The target is a cupin domain-containing protein from the Terrabacteria group.

Target sequence: MKIDFDAIPEERLEHFKDGEGCLVAKRYIDDSVTILNGYLEKGSSIGMHGHIGSTETVYVFKGVGKMICDGVEEPMTAGSVSYCPEGHTHSLVNTGDEPLYFMGVVPKVNGN

Starting nanobody, numbered sequentially along the chain: EVQLVESGGGLVQAGGSLRLSCVASGITLSKYGLAWYRQPPGNERDWVATIFDGGTEYADSVKGRFTVSRDNAKNTLYLQMNSLEPEDTATYYCWDYYHRIWGQGTLVTVSS

Structure prediction before any mutation:
């Protein structure tokens, strides 16, 4: 199934997960998965948070940032992929002067 | 046929309260992601609040004043709006993240 993000309304998620600034996003949400396409404005972050009952994969396709994974910083640039397993924490931070564009995929994990 | 129909809009004095409803037909609203958006006169449609299986989220401009909820038995999404301000004047729409459809809108006018 193709998801047409051009037909999905934009959300401005300020201080998302107690982060800084604004996440601008479009989301597909069903009972199994959230798929997010969006960007962090300059000076913005998704605050540190954990995944219980889910995982997250983040693909950065433009901009410069970092992922803080269980307190360990890892650079994120175009083509970078970060995976947060269930029970772990992460935070995505825009460290560049331009928007940090990414896709996030958050599947639910049940009874594993 | 899937339809969303908003109601409960009207004229209210600043500091007042309104409760908006969005009734769905042709679908069950039990676990899908749902949102409220608003379009102020002469402006773009802005995100207000989201409810999904993972909880609730609010735009900073309405946090602490607005509460999104749903009643699965009535197949209805609600927006409780308290401490209304003139800046809350808009047409309010509901959005279904799964079916990717809009309601028709309900007008809220907040007078000083």
């Amino acid at each position: 199934m193709k998801i047409d993000f051009d037909a999905i309304p934009e959300e401005r998620l300020e201080h998302f997960k107690d982060g800084e600034g604004c996440l601008v996003a479009k989301r597909y949400i069903d009972d199994s998965v959230t798929i997010l396409n969006g960007y962090l404005e300059k000076g913005s972050s998704i605050g540190m948070h954990g995944h219980i009952g889910s995982t997250e994969t983040v693909y950065v396709f433009k901009g410069v940032g970092k992922m803080i994974c269980d307190g360990v910083e890892e650079p994120m640039t175009a083509g970078s992929v970060s995976y947060c397993p269930e029970g772990h924490t992460h935070s995505l931070v825009n460290t560049g002067d331009e928007p940090l564009y990414f896709m996030g995929v958050v599947p639910k994990v049940n009874g594993n | 046929e899937v339809q969303l129909v908003e109601s409960g809009g009207g004229l209210v004095q600043a500091g007042g309260s309104l409760r908006l409803s969005c009734v769905a037909s042709g679908i069950t609203l039990s676990k899908y992601g749902l949102a409220w958006y608003r379009q102020p006169p002469g402006n773009e449609r802005d995100w207000v609040a989201t409810i999904f299986d993972g909880g609730t989220e609010y735009a900073d401009s309405v946090k602490g004043r607005f509460t999104v909820s749903r009643d699965n038995a009535k197949n209805t999404l609600y927006l409780q709006m308290n401490s209304l301000e003139p800046e809350d004047t808009a047409t309010y729409y509901c959005w279904d993240y799964y079916h990717r459809i809009w309601g028709q809108g309900t007008l809220v006018t907040v007078s000083s």

Nothing here has been measured in a lab: the structures and all effects on binding are computed predictions.

## Positions 57 and 98

What happens with E57->R/Y98->L, in the binder's CDR2 and CDR3 loops? The result is a large predicted loss, and the candidate cannot be placed reliably on the target. In the starting design, our first baseline, E57 forms a salt bridge with target R27, while Y98 rests against target Y28 and D30. An arginine facing R27 may be repelled, but either substitution could be responsible.

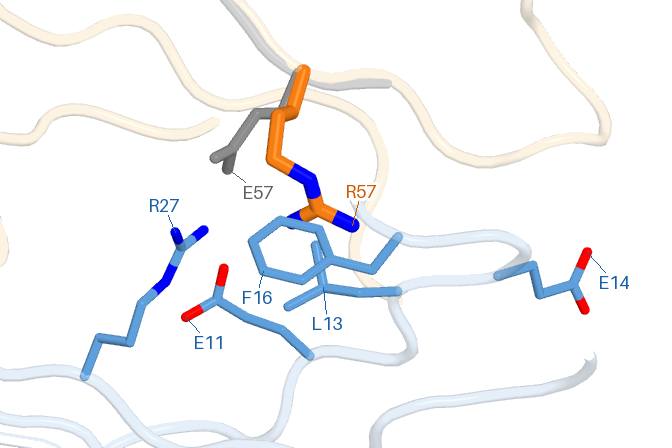
E57->R overlaid on the baseline pose near target E11, F16 and R27, with the old side chain gray, the new one orange and target residues blue. Only one of the repeated predictions is pictured each time, with dashes for its possible hydrogen bonds; the text counts only contacts that most of the models share.

## Tryptophan at 98

How does Y98->W fare on its own? It gives a far poorer predicted binder, with no dependable binding geometry. The larger ring may not fit where tyrosine meets target Y28 and D30.

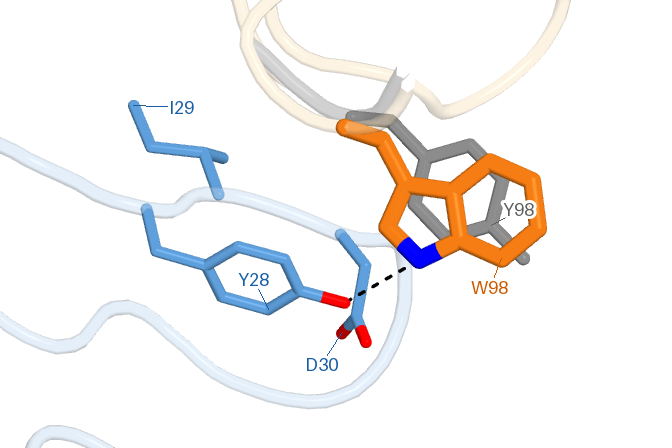
Y98->W beside target Y28, I29 and D30.

## Two CDR3 aromatics

What does W95->L/Y97->F do in CDR3? The modelled interaction gets much weaker, and the binder's placement becomes uncertain. In the baseline, W95 lies against target P9, and Y97 hydrogen-bonds to target E11. Leucine offers less surface and phenylalanine lacks the hydroxyl, so both could contribute.

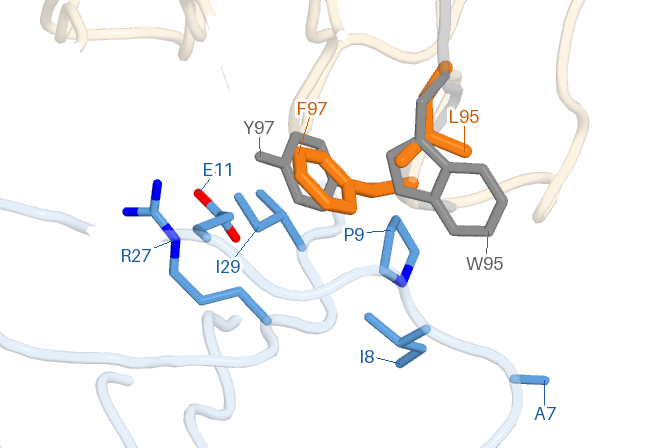
W95->L/Y97->F overlaid on the baseline pose near target P9, E11, R27 and I29.

## Arginine at 98

What about a positive charge, Y98->R? This is a predicted gain, and the candidate becomes the baseline. Arginine gives up tyrosine's contact with target Y28 but keeps D30, adding a salt bridge to D31 and a backbone hydrogen bond with I29. Binder R100 now reaches target Y28 instead. A cation plausibly suits these neighboring aspartates better than a ring does.

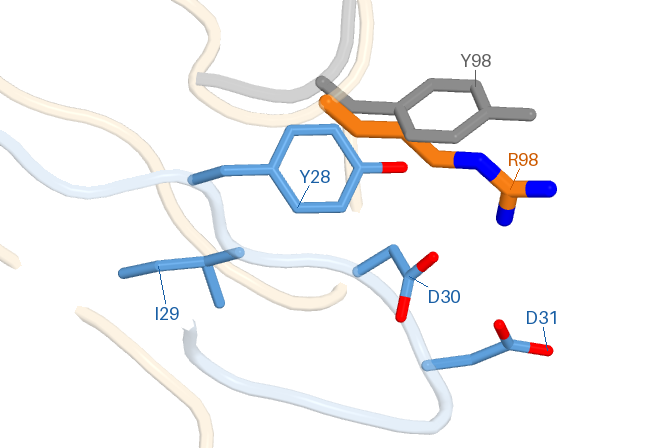
Y98->R with target Y28, I29, D30 and D31.

## Glycine at 32

What follows when Y32->G removes a CDR1 side chain? The substitution is computed to be favorable and is carried forward. Tyrosine sits against target D30 and D31, whereas glycine only grazes I29 and D30. Reduced contact does not itself explain a gain, though glycine may let the loop settle more comfortably.

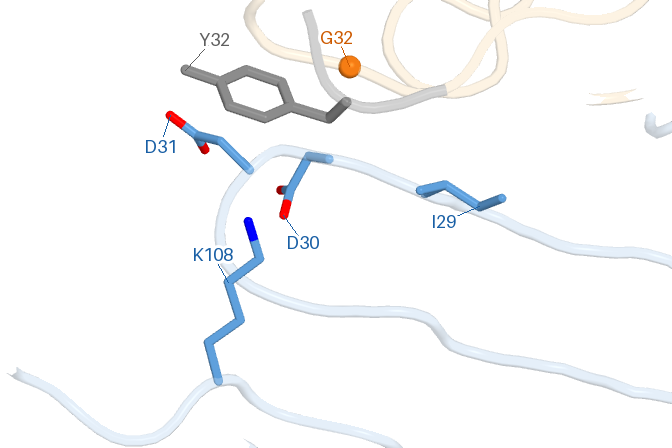
Y32->G near target I29, D30 and D31.

## Lysine at 97

How does CDR3 respond to Y97->K? The substitution is predicted to be very damaging. Lysine replaces tyrosine's hydrogen bond to target E11 with a salt bridge, but brings its charge close to the positive target R27. Binder R98 also loses its backbone hydrogen bond with target I29, and these costs may outweigh the new pairing.

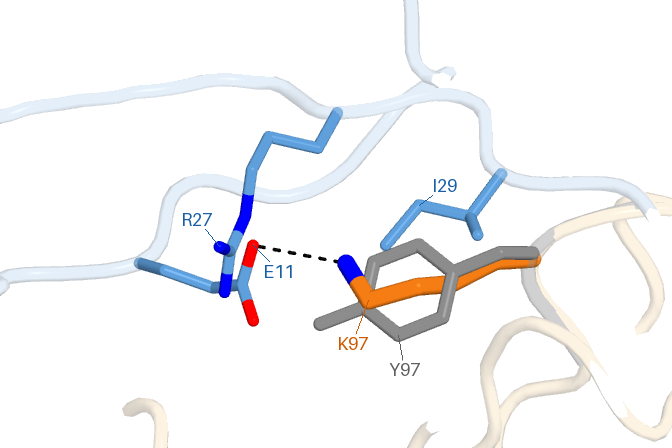
Y97->K among target E11, R27 and I29.

## Positions 32 and 53

Where does G32->S/D53->G, spanning CDR1 and CDR2, leave the design? The pair is predicted to be tolerated, with essentially no change, so the baseline stays. Serine skims target I29 and D30 as glycine does. The salt bridge from binder D53 to target K108 disappears, as do the hydrogen bonds from binder Y37 to the target backbone. The contacts do not explain why this costs so little.

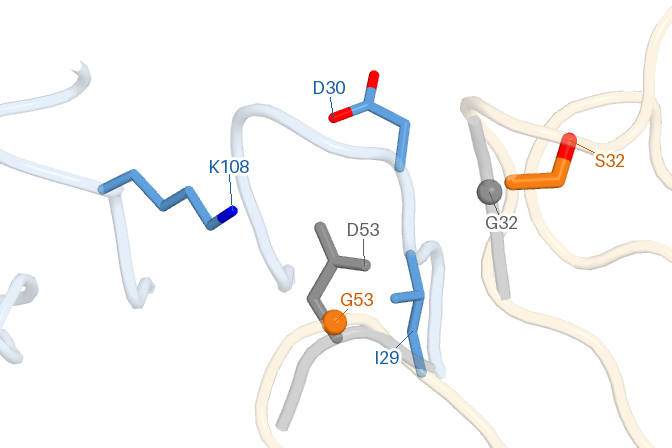
G32->S/D53->G with target I29, D30 and K108.

## Leucine and threonine

What comes of G32->L/Y97->T? The candidate is a much poorer predicted binder. Leucine settles against target I29, but threonine loses tyrosine's hydrogen bond to E11 and hardly reaches R27 or I29. Binder R98 also lets go of the target's I29 backbone and D30, and binder R100 leaves target I8, suggesting a wider disturbance of CDR3.

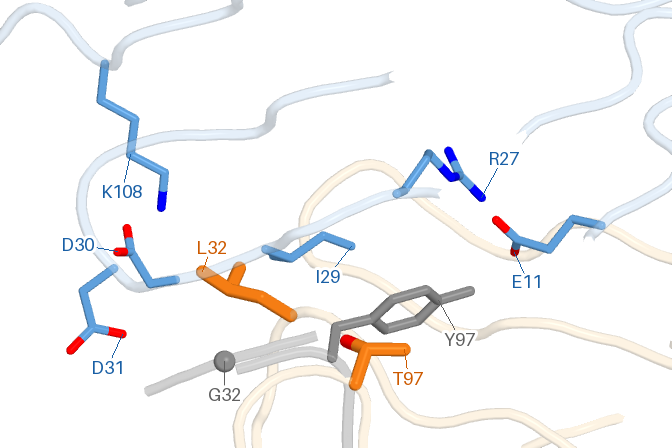
G32->L/Y97->T near target E11, R27, I29 and D30.

## Tryptophan at 33

What is the effect of G33->W in CDR1? It is computed to be strongly unfavorable. Glycine only brushes target I29, while tryptophan presses against both R27 and I29. The ring seems to displace its neighbors: binder F52 loses target I29, binder Y97 loses target R27, and binder D53 loses its salt bridge to target K108.

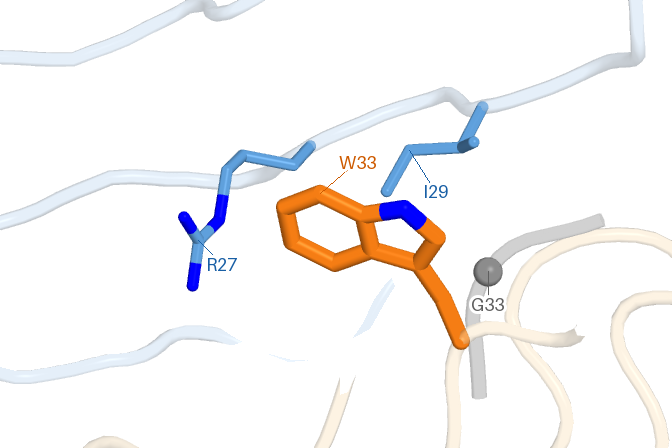
G33->W beside target R27 and I29.

## Positions 52 and 97

What if CDR2 and CDR3 change together, as F52->Y/Y97->K? The modelled interaction gets stronger, and both substitutions enter the baseline. Y52 keeps phenylalanine's contact with target I29. K97 again pairs with target E11 near R27, and binder R98 again loses its backbone hydrogen bond with target I29, but this time K97 makes its own backbone bond to I29.

Only the hydroxyl at binder position 52 separates this candidate from Y97->K alone, so lysine's value depends on its context. Perhaps Y52 helps the loops align, although its own contacts do not show how.

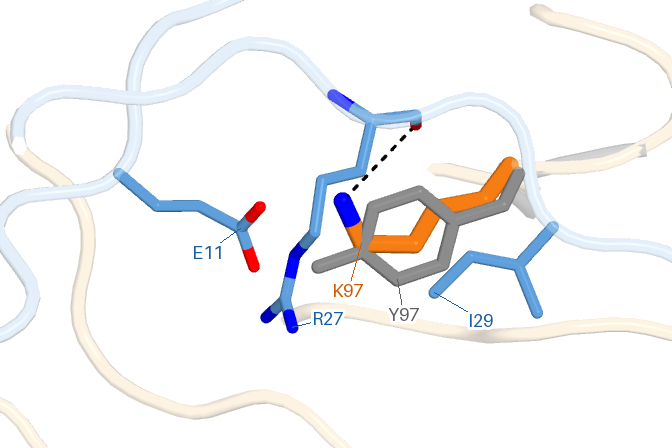
Y97->K in this candidate, with target E11, R27 and I29.

## Tyrosines at 32 and 97

What happens when G32->Y/K97->Y restores two original residues? A large predicted loss follows. Y32 regains target D30 and D31, Y97 hydrogen-bonds to target E11, and binder R98 recovers its backbone bond. However, CDR1 loses backbone hydrogen bonds present in the baseline, from binder K31 to target D31 and from binder G33 to target I29. That close pairing may be worth more than the restored ring contacts.

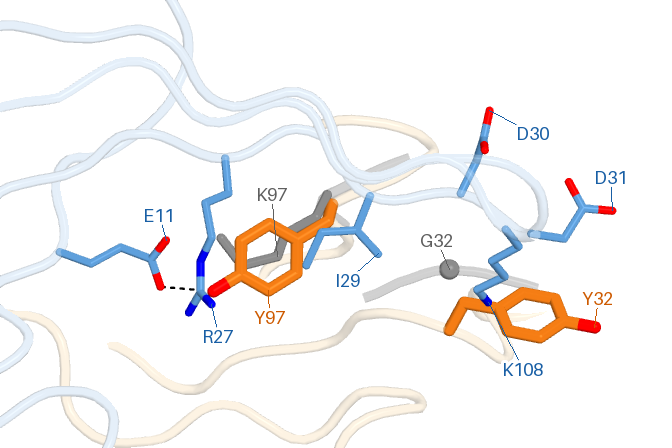
G32->Y/K97->Y near target E11, I29, D30 and D31.

## Threonine at 97

How does K97->T compare with the baseline? It yields a poorer predicted binder. Threonine hydrogen-bonds to the backbone of target I29 but cannot form the salt bridge to E11, and binder R100 loses contact with target Y28. In this setting, lysine's reach and charge appear worth the proximity to target R27.

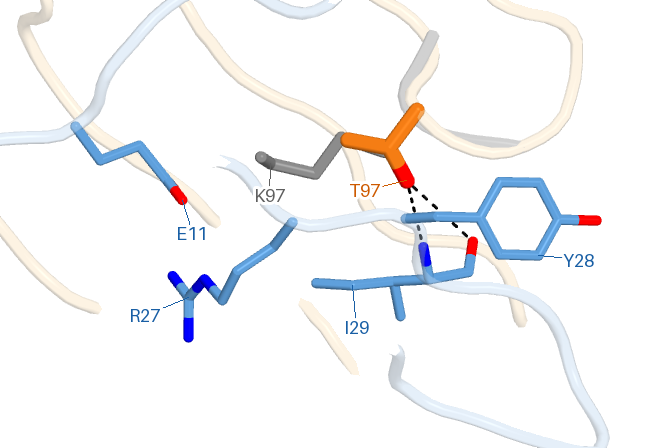
K97->T with target E11, R27, Y28 and I29.

## Glutamine at 33

What does a flexible polar side chain, G33->Q, do in CDR1? It is predicted to be highly damaging, and no trustworthy complex emerges. Glycine here bonds backbone to backbone with target I29. Together with the tryptophan result, this suggests there is little room for a side chain.

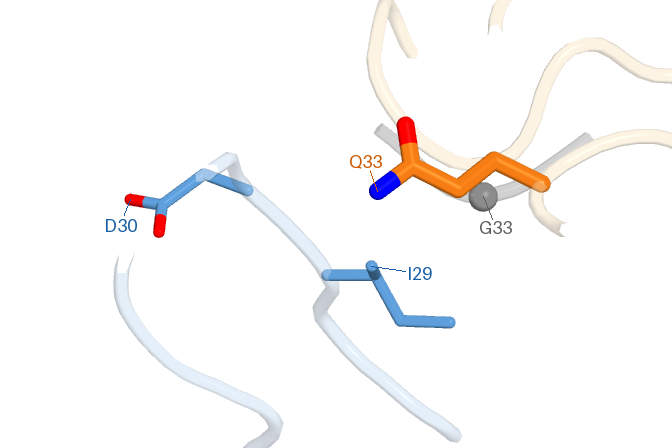
G33->Q beside target I29 and D30.

## Arginines at 31 and 53

How does K31->R/D53->R play out across CDR1 and CDR2? The modelled interaction becomes far weaker. R31 still touches target D31 but lacks lysine's backbone hydrogen bond, and the charge reversal at 53 removes the salt bridge to target K108. Binder G33 and K97 also lose their backbone bonds with target I29. Since an earlier candidate tolerates losing that salt bridge, the disrupted backbone pairing may matter more.

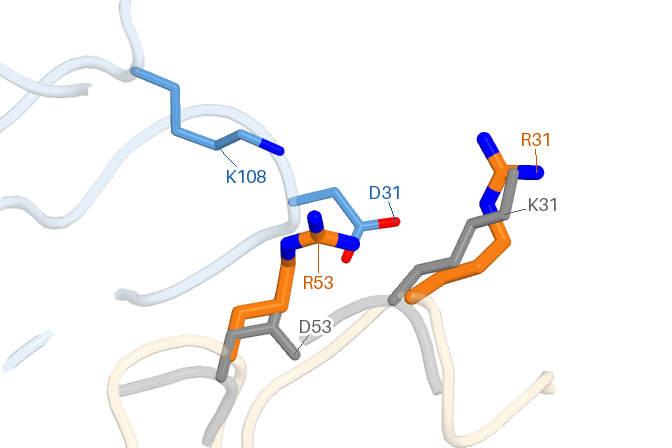
K31->R/D53->R with target D31 and K108.

## Aspartate at 32

And a negative charge in CDR1, G32->D? This is computed to be very unfavorable, leaving the binding geometry unresolved. Glycine lies near target D30, so an aspartate could be repelled by that acidic stretch, or could crowd the loop.

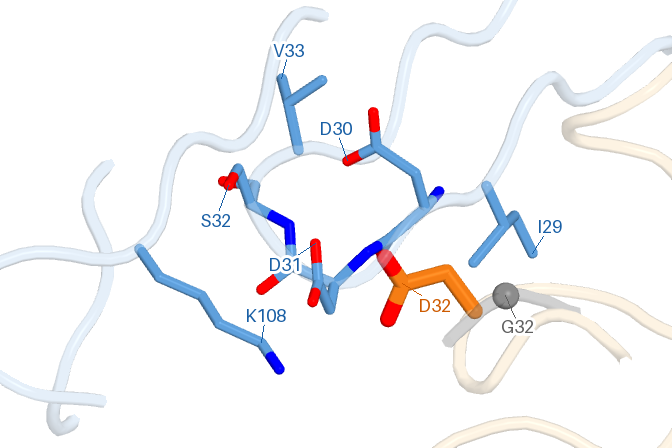
G32->D overlaid on the baseline pose near target I29, D30 and D31.

## Tyrosine and tryptophan

What do the aromatic substitutions G32->Y/K97->W bring? They bring a large predicted loss, with no reliable placement on the target. Tryptophan cannot replace lysine's salt bridge to target E11, and either ring might obstruct the backbone's approach to target I29.

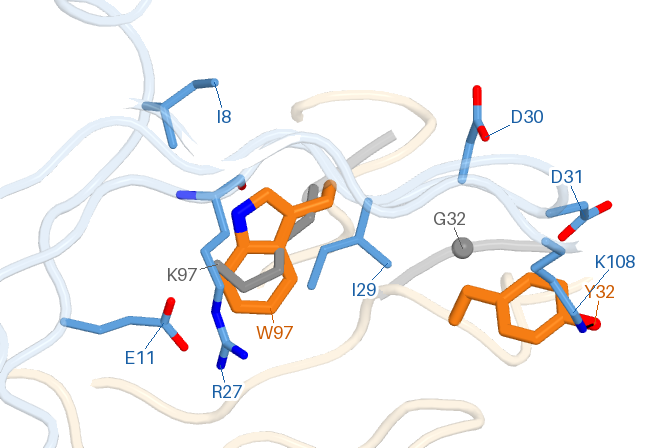
G32->Y/K97->W near target E11, R27, I29 and D30.

## What the predictions favor

The best design overall carries Y32->G/F52->Y/Y97->K/Y98->R and is a far better predicted binder than the start, with a confidently modelled interface.

Its sequence: EVQLVESGGGLVQAGGSLRLSCVASGITLSKGGLAWYRQPPGNERDWVATIYDGGTEYADSVKGRFTVSRDNAKNTLYLQMNSLEPEDTATYYCWDKRHRIWGQGTLVTVSS

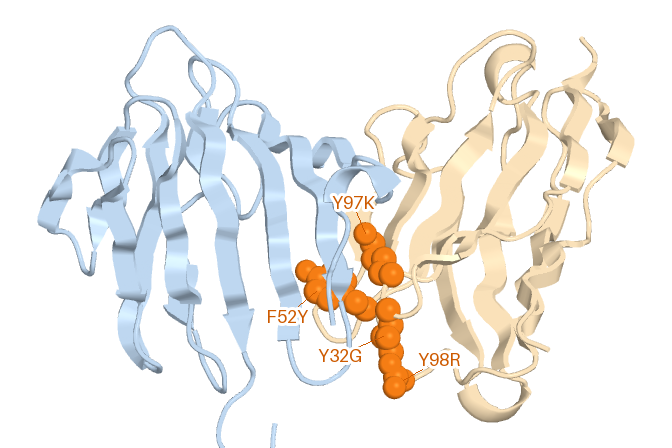
The whole final complex, with the target pale blue, the binder pale orange and side chains that differ from the start as orange spheres.

The predictions favor close backbone pairing with the target: binder G33 and K97 hydrogen-bond to target I29, and binder K31 to target D31. This appears to need glycine at 33 and a small, uncharged residue at 32. Lysine at 97 pairs with target E11, but is favored only alongside Y52, whose ring lies against target I29. Arginine is the preferred residue tried at 98, beside target D30, although its earlier salt bridge to D31 is absent from the final model.

Around this center, binder aromatics Y37, W95 and W102 cover target P9, and W47 lies along target E11 to L13. Binder R100 contacts target I8 and Y28, while the binder's acidic D53 and E57 pair with target K108 and R27, respectively. None of these positions is changed alone, so their individual importance is uncertain.

The predictions argue against bulk at binder positions 32 and 33, an acid at 32, threonine at 97 and tryptophan at 98. More tentatively, since the evidence comes from paired substitutions, they also argue against reversing the charges at 53 and 57.